# Designing a minibinder for a bacterial Zn-ribbon domain-containing OB-fold protein

Target sequence: MNNAHALAGDPYVAAFPENLPFWEAAARGRLLLPRCADCGQAHWHPRAHCPYCRSEAVRWEEASGRGTIHACTVIRRPDSHCVLAYVQVEEGPLMMTNIIDAAPEDLHIGMAVRCDFRATAEGRHAPVFRPA

Starting binder: MSLEEKMIKAAKKLLKEKGIDFEKEVKETNYGGMIPDEDEEEDFLLVRFKDGSSVAFGYDKEENLLRQYSRMNPKGKIAYDDDSKSIPIEN

Modelled complex:
Amino acid sequence: MNNAHALAGDPYVAAFPENLPFWEAAARGRLLLPRCADCGQAHWHPRAHCPYCRSEAVRWEEASGRGTIHACTVIRRPDSHCVLAYVQVEEGPLMMTNIIDAAPEDLHIGMAVRCDFRATAEGRHAPVFRPA
Amino acid sequence: MSLEEKMIKAAKKLLKEKGIDFEKEVKETNYGGMIPDEDEEEDFLLVRFKDGSSVAFGYDKEENLLRQYSRMNPKGKIAYDDDSKSIPIEN
Repeated sequence: MNNAHALAGDPYVAAFPENLPFWEAAARGRLLLPRCADCGQAHWHPRAHCPYCRSEAVRWEEASGRGTIHACTVIRRPDSHCVLAYVQVEEGPLMMTNIIDAAPEDLHIGMAVRCDFRATAEGRHAPVFRPA
Repeated sequence: MSLEEKMIKAAKKLLKEKGIDFEKEVKETNYGGMIPDEDEEEDFLLVRFKDGSSVAFGYDKEENLLRQYSRMNPKGKIAYDDDSKSIPIEN
């Protein structure tokens, strides 16, 4: 059960209202990426202007959710750990994200991963990646 | 100077203390915040070395420190496990 009402109260969403479609789609398990209609490139982190050609013709595109590990490391904390990674998605961009559901020793550069989502305390659904 | 530039400068200092020449050994850096989980919000700098290993540095905004995390080789093994090194961020 997704709580779309929580997005309206989330200060992070309110600070970047142009990104609301991303968060609404994420709540339904769909990954959106911004793509420039003029130069054809997708980018990450989402912006209203293309970072490559500065065009305002940026549109949301549903991504496949497939990618490969470009770089990763383990962040160990006293009671937990997480895997920080850059994932290269099929659409081109590198996404800084977490890898879940894998022991760090089972990961490798170039490994196929797929997108999933993890709820935050504020009610966003943050993109994460797991072994394909 | 941006936070990213300050973090890179501090990371070079920490790596130099370990005998690592940033200019010769680092392939790329990538800066970004993680989408936070409930317990942690940090800006991170991910450094990828030419040998395929990676290390993350996190920014502790309360202490204004750069923290170094473990260096992990491309097969998931910890290549360097000296934990909790930190250095002040300038300004």

All structures and shifts in binding described here are a computer model's predictions, not measurements.

## The binder's first strands and outer loop

What happens when the starting binder takes N30→M in strand 1 and E40→Y in strand 2? The variant is predicted to boost binding greatly and becomes the working design. N30 lay against target Y86, while the longer, nonpolar methionine also reaches target H70. Y40 gives up a salt bridge to target R77 and finds no lasting partner. Better packing at 30 is a plausible cause, though the changes are not tested apart.

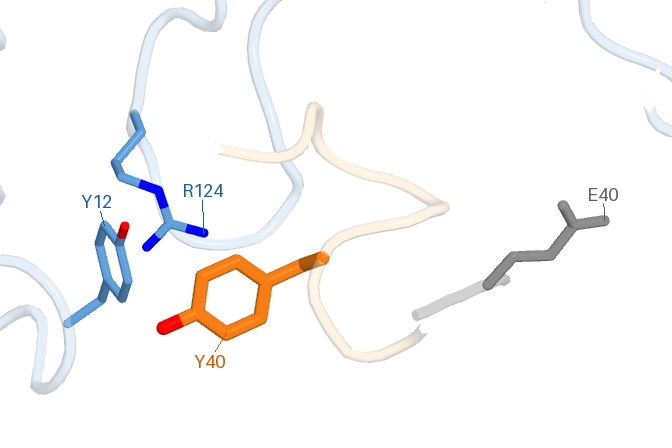
E40→Y near target Y12 and R124, with the old side chain gray, the new one orange and target residues blue. Throughout, dashed lines are the polar contacts of just the one model drawn; the discussion ignores those that don't recur across predictions.

How does the binder fare with Y40→G and L46→N in strand 2, R71→F in strand 4 and P74→A in a loop? The predicted effect is strongly negative. L46 had rested on target L84 and Y86, a patch that polar asparagine probably suits poorly, and P74 on target I109. The variant cannot be placed reliably, so its contacts are unknown.

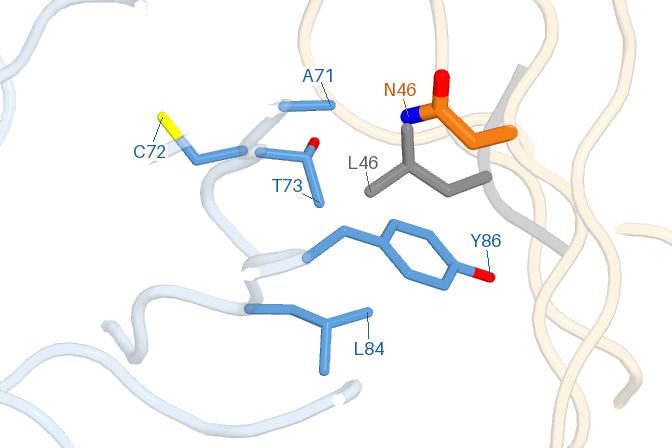
L46→N with target A71, C72, T73, L84 and Y86.

What about G33→E in strand 1 with K75→E in a loop? The predicted effect is positive, and both join the working design. Before and after, position 33 only grazes target H45 and M96, and position 75 target E105, L107 and H108. These contacts do not explain the gain.

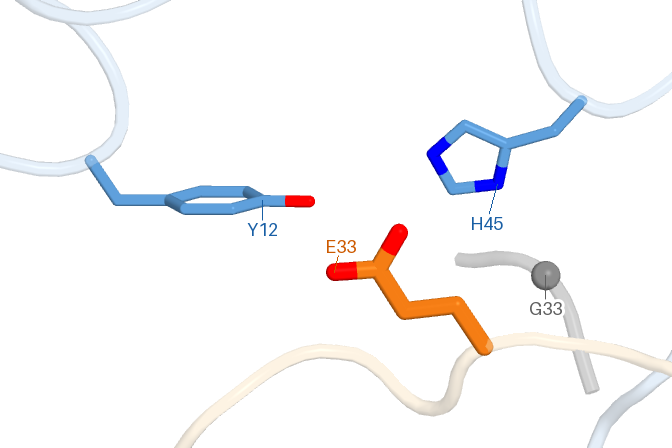
G33→E with target Y12 and H45.

## Around binder residues 36 to 44

What follows from D37→V, Y40→M, A56→G and R71→L, in strands 1 to 4 respectively? They are predicted to diminish binding. V37 sheds a like-charge approach to target E122 and meets target R118, M40 reaches target C82, and G56 forms a backbone hydrogen bond to target T73. However, binder E42 loses its salt bridge to target R77, and binder M72 and P74 lose packing, which may outweigh those additions.

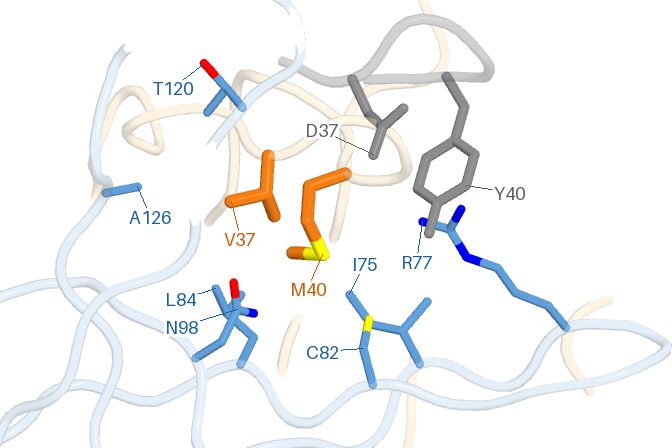
Y40→M and D37→V with target I75, R77, C82, L84, N98, T120 and A126.

How do P36→A in strand 1 and R71→F perform? Predicted binding drops sharply. P36 sat against target Y12 and made a backbone hydrogen bond to target R124, and alanine keeps neither contact. F71 loses the arginine's faint touch on target T73. Either change could be responsible.

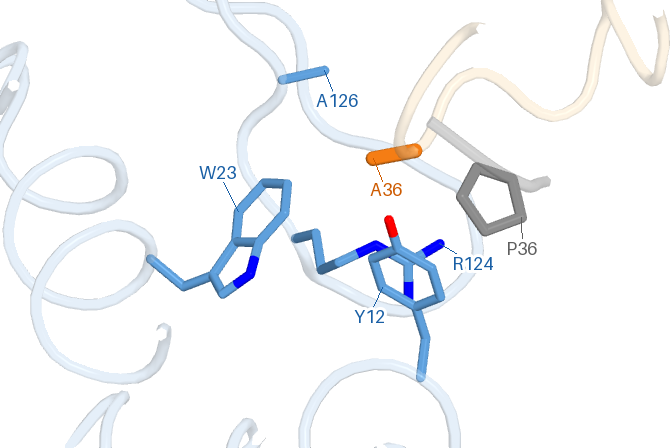
P36→A with target Y12, W23, R124 and A126.

What do E38→R in a loop and F44→Y in strand 2 do? Predicted binding is essentially unchanged, and the working design stays. R38 merely brushes target A121. Y44 keeps the ring against target I75, L84 and M96, while its hydroxyl adds a hydrogen bond to target R77 without evident benefit.

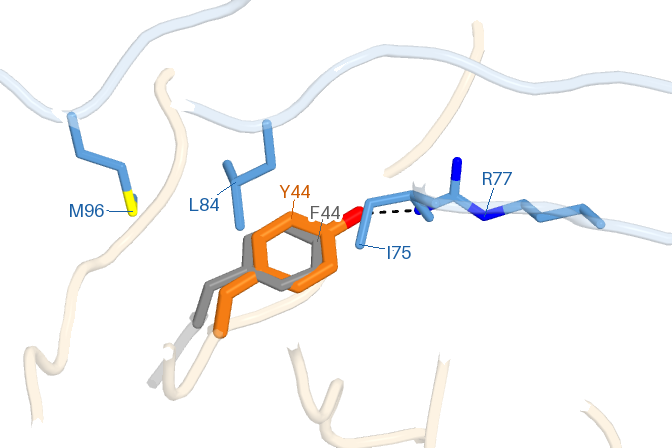
F44→Y with target I75, R77, L84 and M96.

## The sheet facing target H70 to Y86

What is the result of R48→N in strand 2 with R71→H? The pair is predicted to diminish binding greatly. The long arginine at 48 lay along target H70, which the shorter asparagine hardly reaches. H71 has no stable target partner, and binder E42 again parts from target R77.

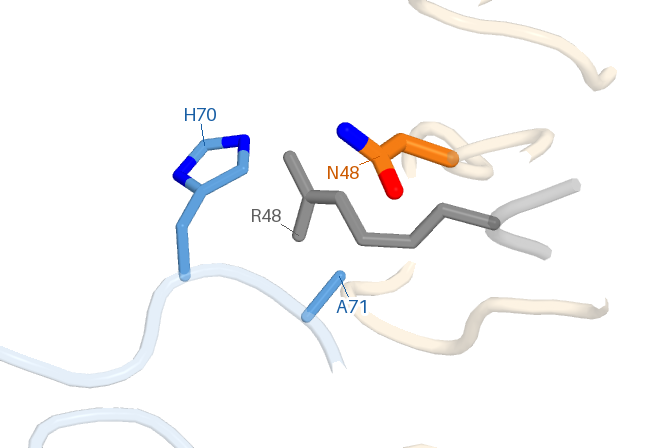
R48→N with target H70 and A71.

How does the binder respond to E42→F in strand 2 and A56→E in strand 3? The predicted effect is negative. Phenylalanine cannot keep the salt bridge to target R77. E56 extends to target T73, L84 and Y86, hydrogen bonding to the last, but the binder shifts and its Y31 and G32 lose their backbone bonds to that tyrosine.

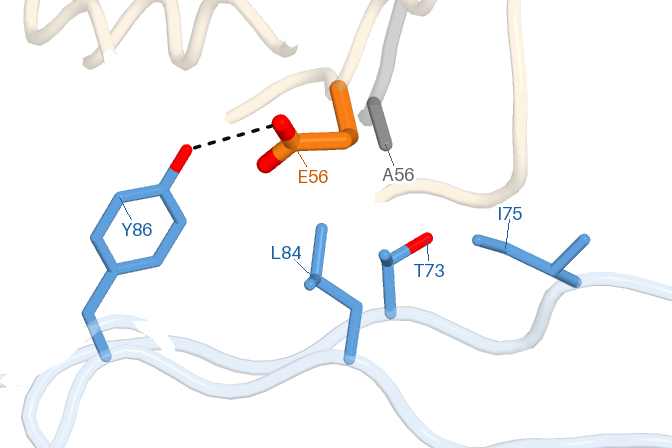
A56→E with target T73, I75, L84 and Y86.

What if M30→N and Y40→E restore the starting residues, alongside L46→Y and, in strand 4, L65→K? A large loss of binding is predicted. N30 gives up target H70, while positions 40 and 65 hold no lasting contact. Y46 meets target A71 and Y86 as leucine did, but its bulk may contribute to a shift that breaks strand 1's backbone bonds to target Y86.

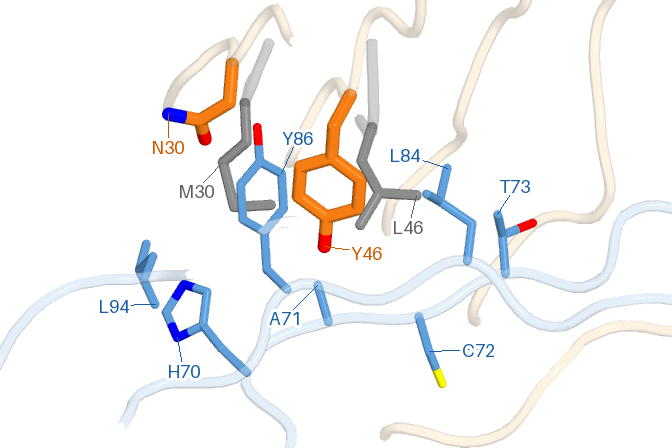
L46→Y and M30→N with target H70, A71, C72, T73, L84, Y86 and L94.

Where do K18→Q in helix 1, P36→L, L46→M and A79→V in strand 5 lead? They are predicted to boost binding, and all enter the working design. Flexible methionine at 46 keeps target A71 and Y86 and adds target C72 and L84, a likely source of the gain. Positions 18 and 79 make no steady contact. L36 loses the proline's contacts, so these appear dispensable and may not explain the earlier drop with P36→A.

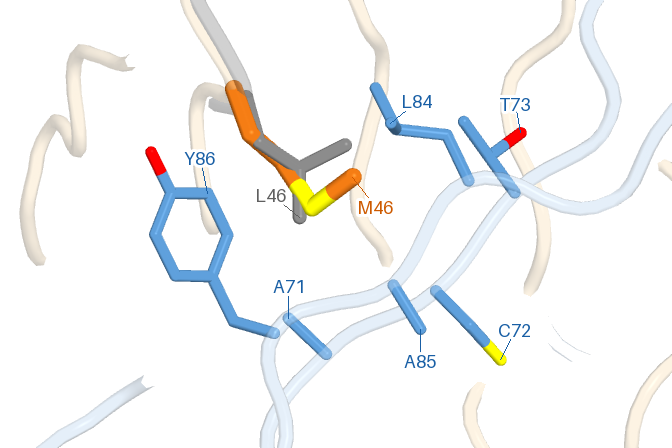
L46→M with target A71, C72, T73, L84, A85 and Y86.

What comes of S54→L and A56→Y, both in strand 3? The predicted effect is heavily negative. The small originals only skimmed the target. Now L54 meets target A71, and Y56 spreads over target A71, C72, T73, L84 and Y86. The binder moves, and its E28 and M30 lose target H70, suggesting that the added bulk displaces it.

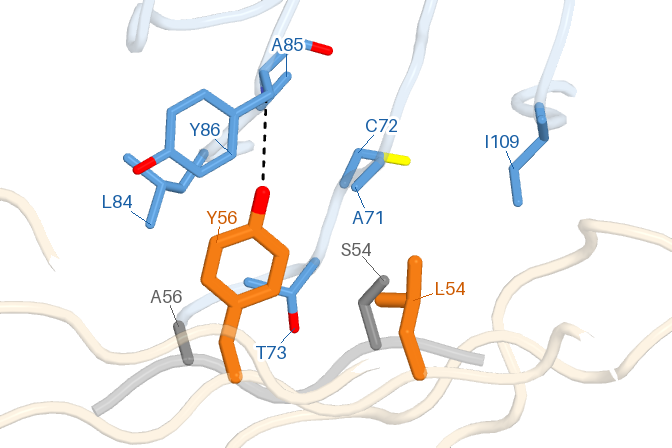
A56→Y and S54→L with target A71, C72, T73, L84, A85, Y86 and I109.

## Around target I75, L84 and M96

How do Y40→R, E41→L and F44→L in strand 2 fare with I78→V in strand 5? They are predicted to diminish binding severely. R40 and L41 approach target E122, and V78 trades target V74 for T73. L44 retains only target L84 from the patch that the broader ring covered. The binder also shifts, losing backbone bonds to target Y86.

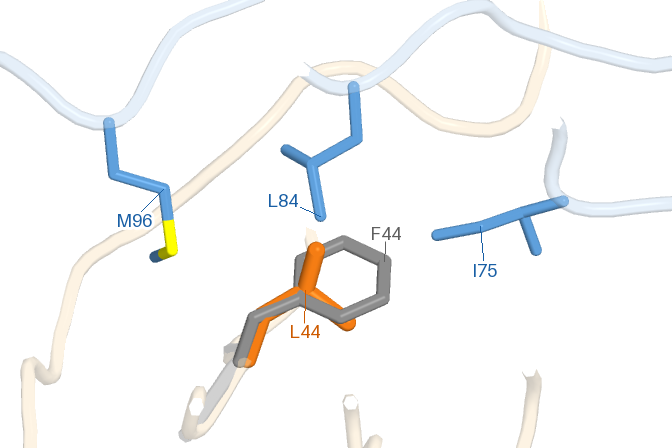
F44→L with target I75, L84 and M96.

And E33→D, F44→M, A56→L and, in strand 4, S70→N? Predicted binding falls steeply. D33 grazes target R47 instead of M96, and L56 and N70 add contact with target T73. M44 lets go of target I75, and the repositioned binder loses its grip on target H70. The missing ring and crowding at 56 are both possible causes.

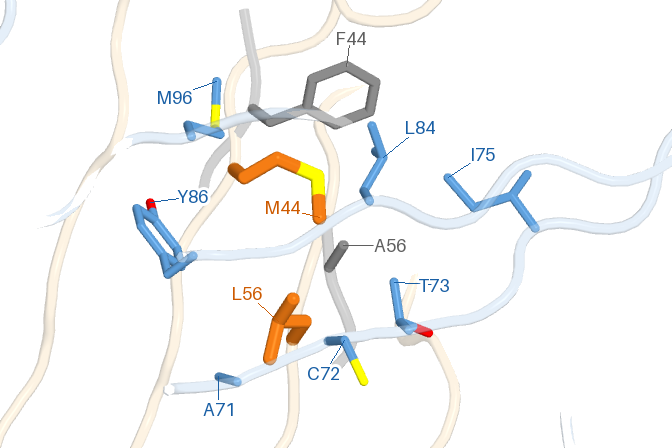
F44→M and A56→L with target A71, C72, T73, I75, L84, Y86 and M96.

## The two edges of the binder's sheet

What happens with M30→E, Y40→G, M46→L and P74→E? The predicted effect is very negative, and no trustworthy placement emerges. Charged glutamates replace nonpolar residues that lay against target H70 and Y86 (M30) and target I109 (P74). That may be costly, but there are no new contacts to check.

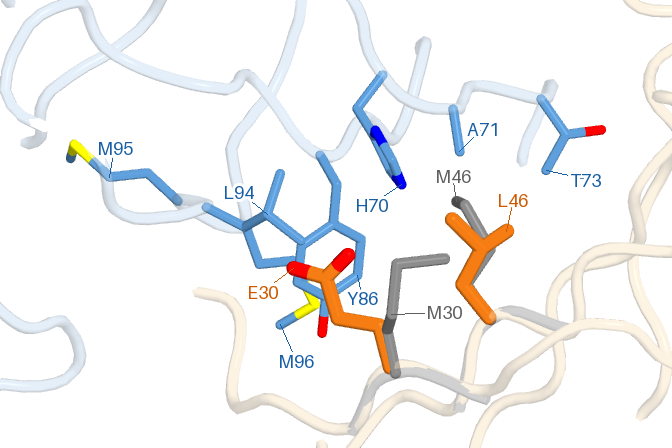
M46→L and M30→E with target H70, A71, T73, Y86, L94, M95 and M96.

How does I35→V in strand 1 work out with R71→Q, M72→G and I78→K? The set is predicted to diminish binding markedly. Positions 35 and 71 had little contact to lose. Glycine at 72, in strand 4, removes the side chain that covered target C72, T73 and P104, while K78 abandons target V74. Binder P74 also loses its backbone bond to target I109, so this edge seems to loosen.

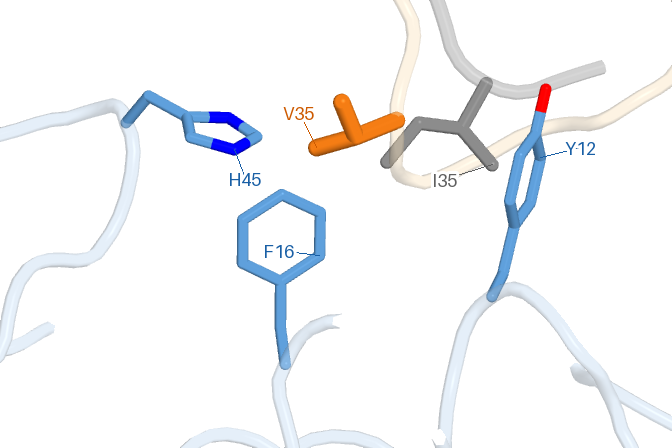
I35→V with target Y12, F16 and H45.

What do E42→Q and R71→S bring? A large drop in binding is predicted. Neutral glutamine loses the salt bridge to target R77, while S71 grazes target T73 as arginine did. The binder shifts, pulling its M72 off target T73 and P104. Every variant that replaces R71 fares worse, perhaps because it supports the binder's own structure, but it is never changed alone.

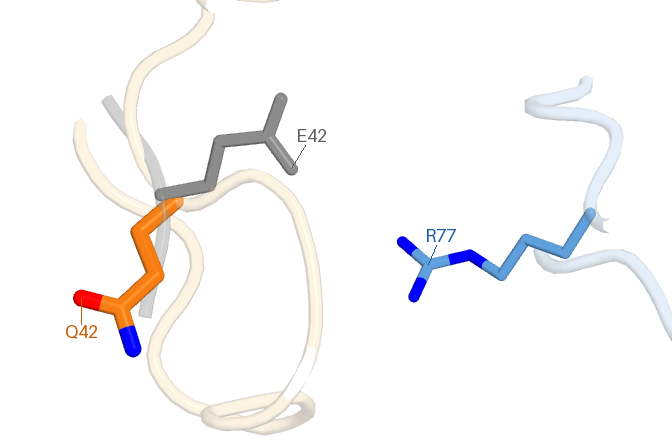
E42→Q with target R77.

## What this target wants

The best design overall carries K18→Q, N30→M, G33→E, P36→L, E40→Y, L46→M, K75→E and A79→V. It is predicted to bind far better than the start, with a confidently modelled interface.

Final binder: MSLEEKMIKAAKKLLKEQGIDFEKEVKETMYGEMILDEDYEEDFLMVRFKDGSSVAFGYDKEENLLRQYSRMNPEGKIVYDDDSKSIPIEN

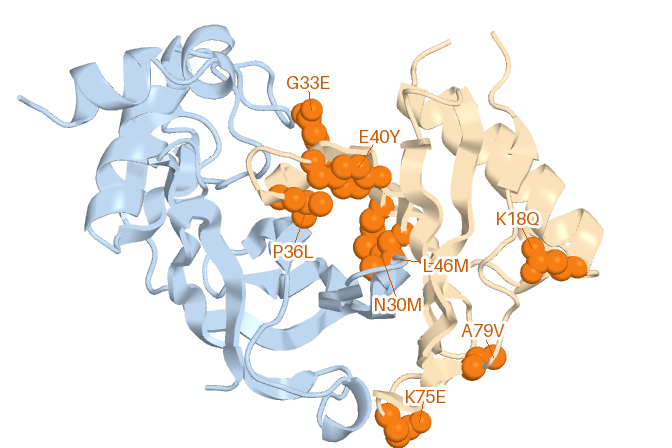
The final complex, with the target pale blue, the binder pale orange and side chains that differ from the start as orange spheres.

The predictions favor a nonpolar core on the binder: methionine at 30 against target H70 and Y86, methionine at 46 across target A71, C72, L84 and Y86, and an aromatic ring at 44 over target I75, L84 and M96. Binder M72, P74 and I78 extend that packing to target P104, I109 and V74.

Around the core, they favor glutamate at 42 facing target R77, binder E28 hydrogen bonded to target H70, and keeping arginine at 48 and 71. Backbone hydrogen bonds secure both edges, from binder residues 30 to 32 to target Y86, and from binder S70, P74 and G76 to target T73, I109 and L107.

They disfavor bulk at 54 and 56, stripping side chains from the core, and adding local contacts at the cost of shifting the whole binder. Since every variant combines changes, these preferences for single positions remain inferences.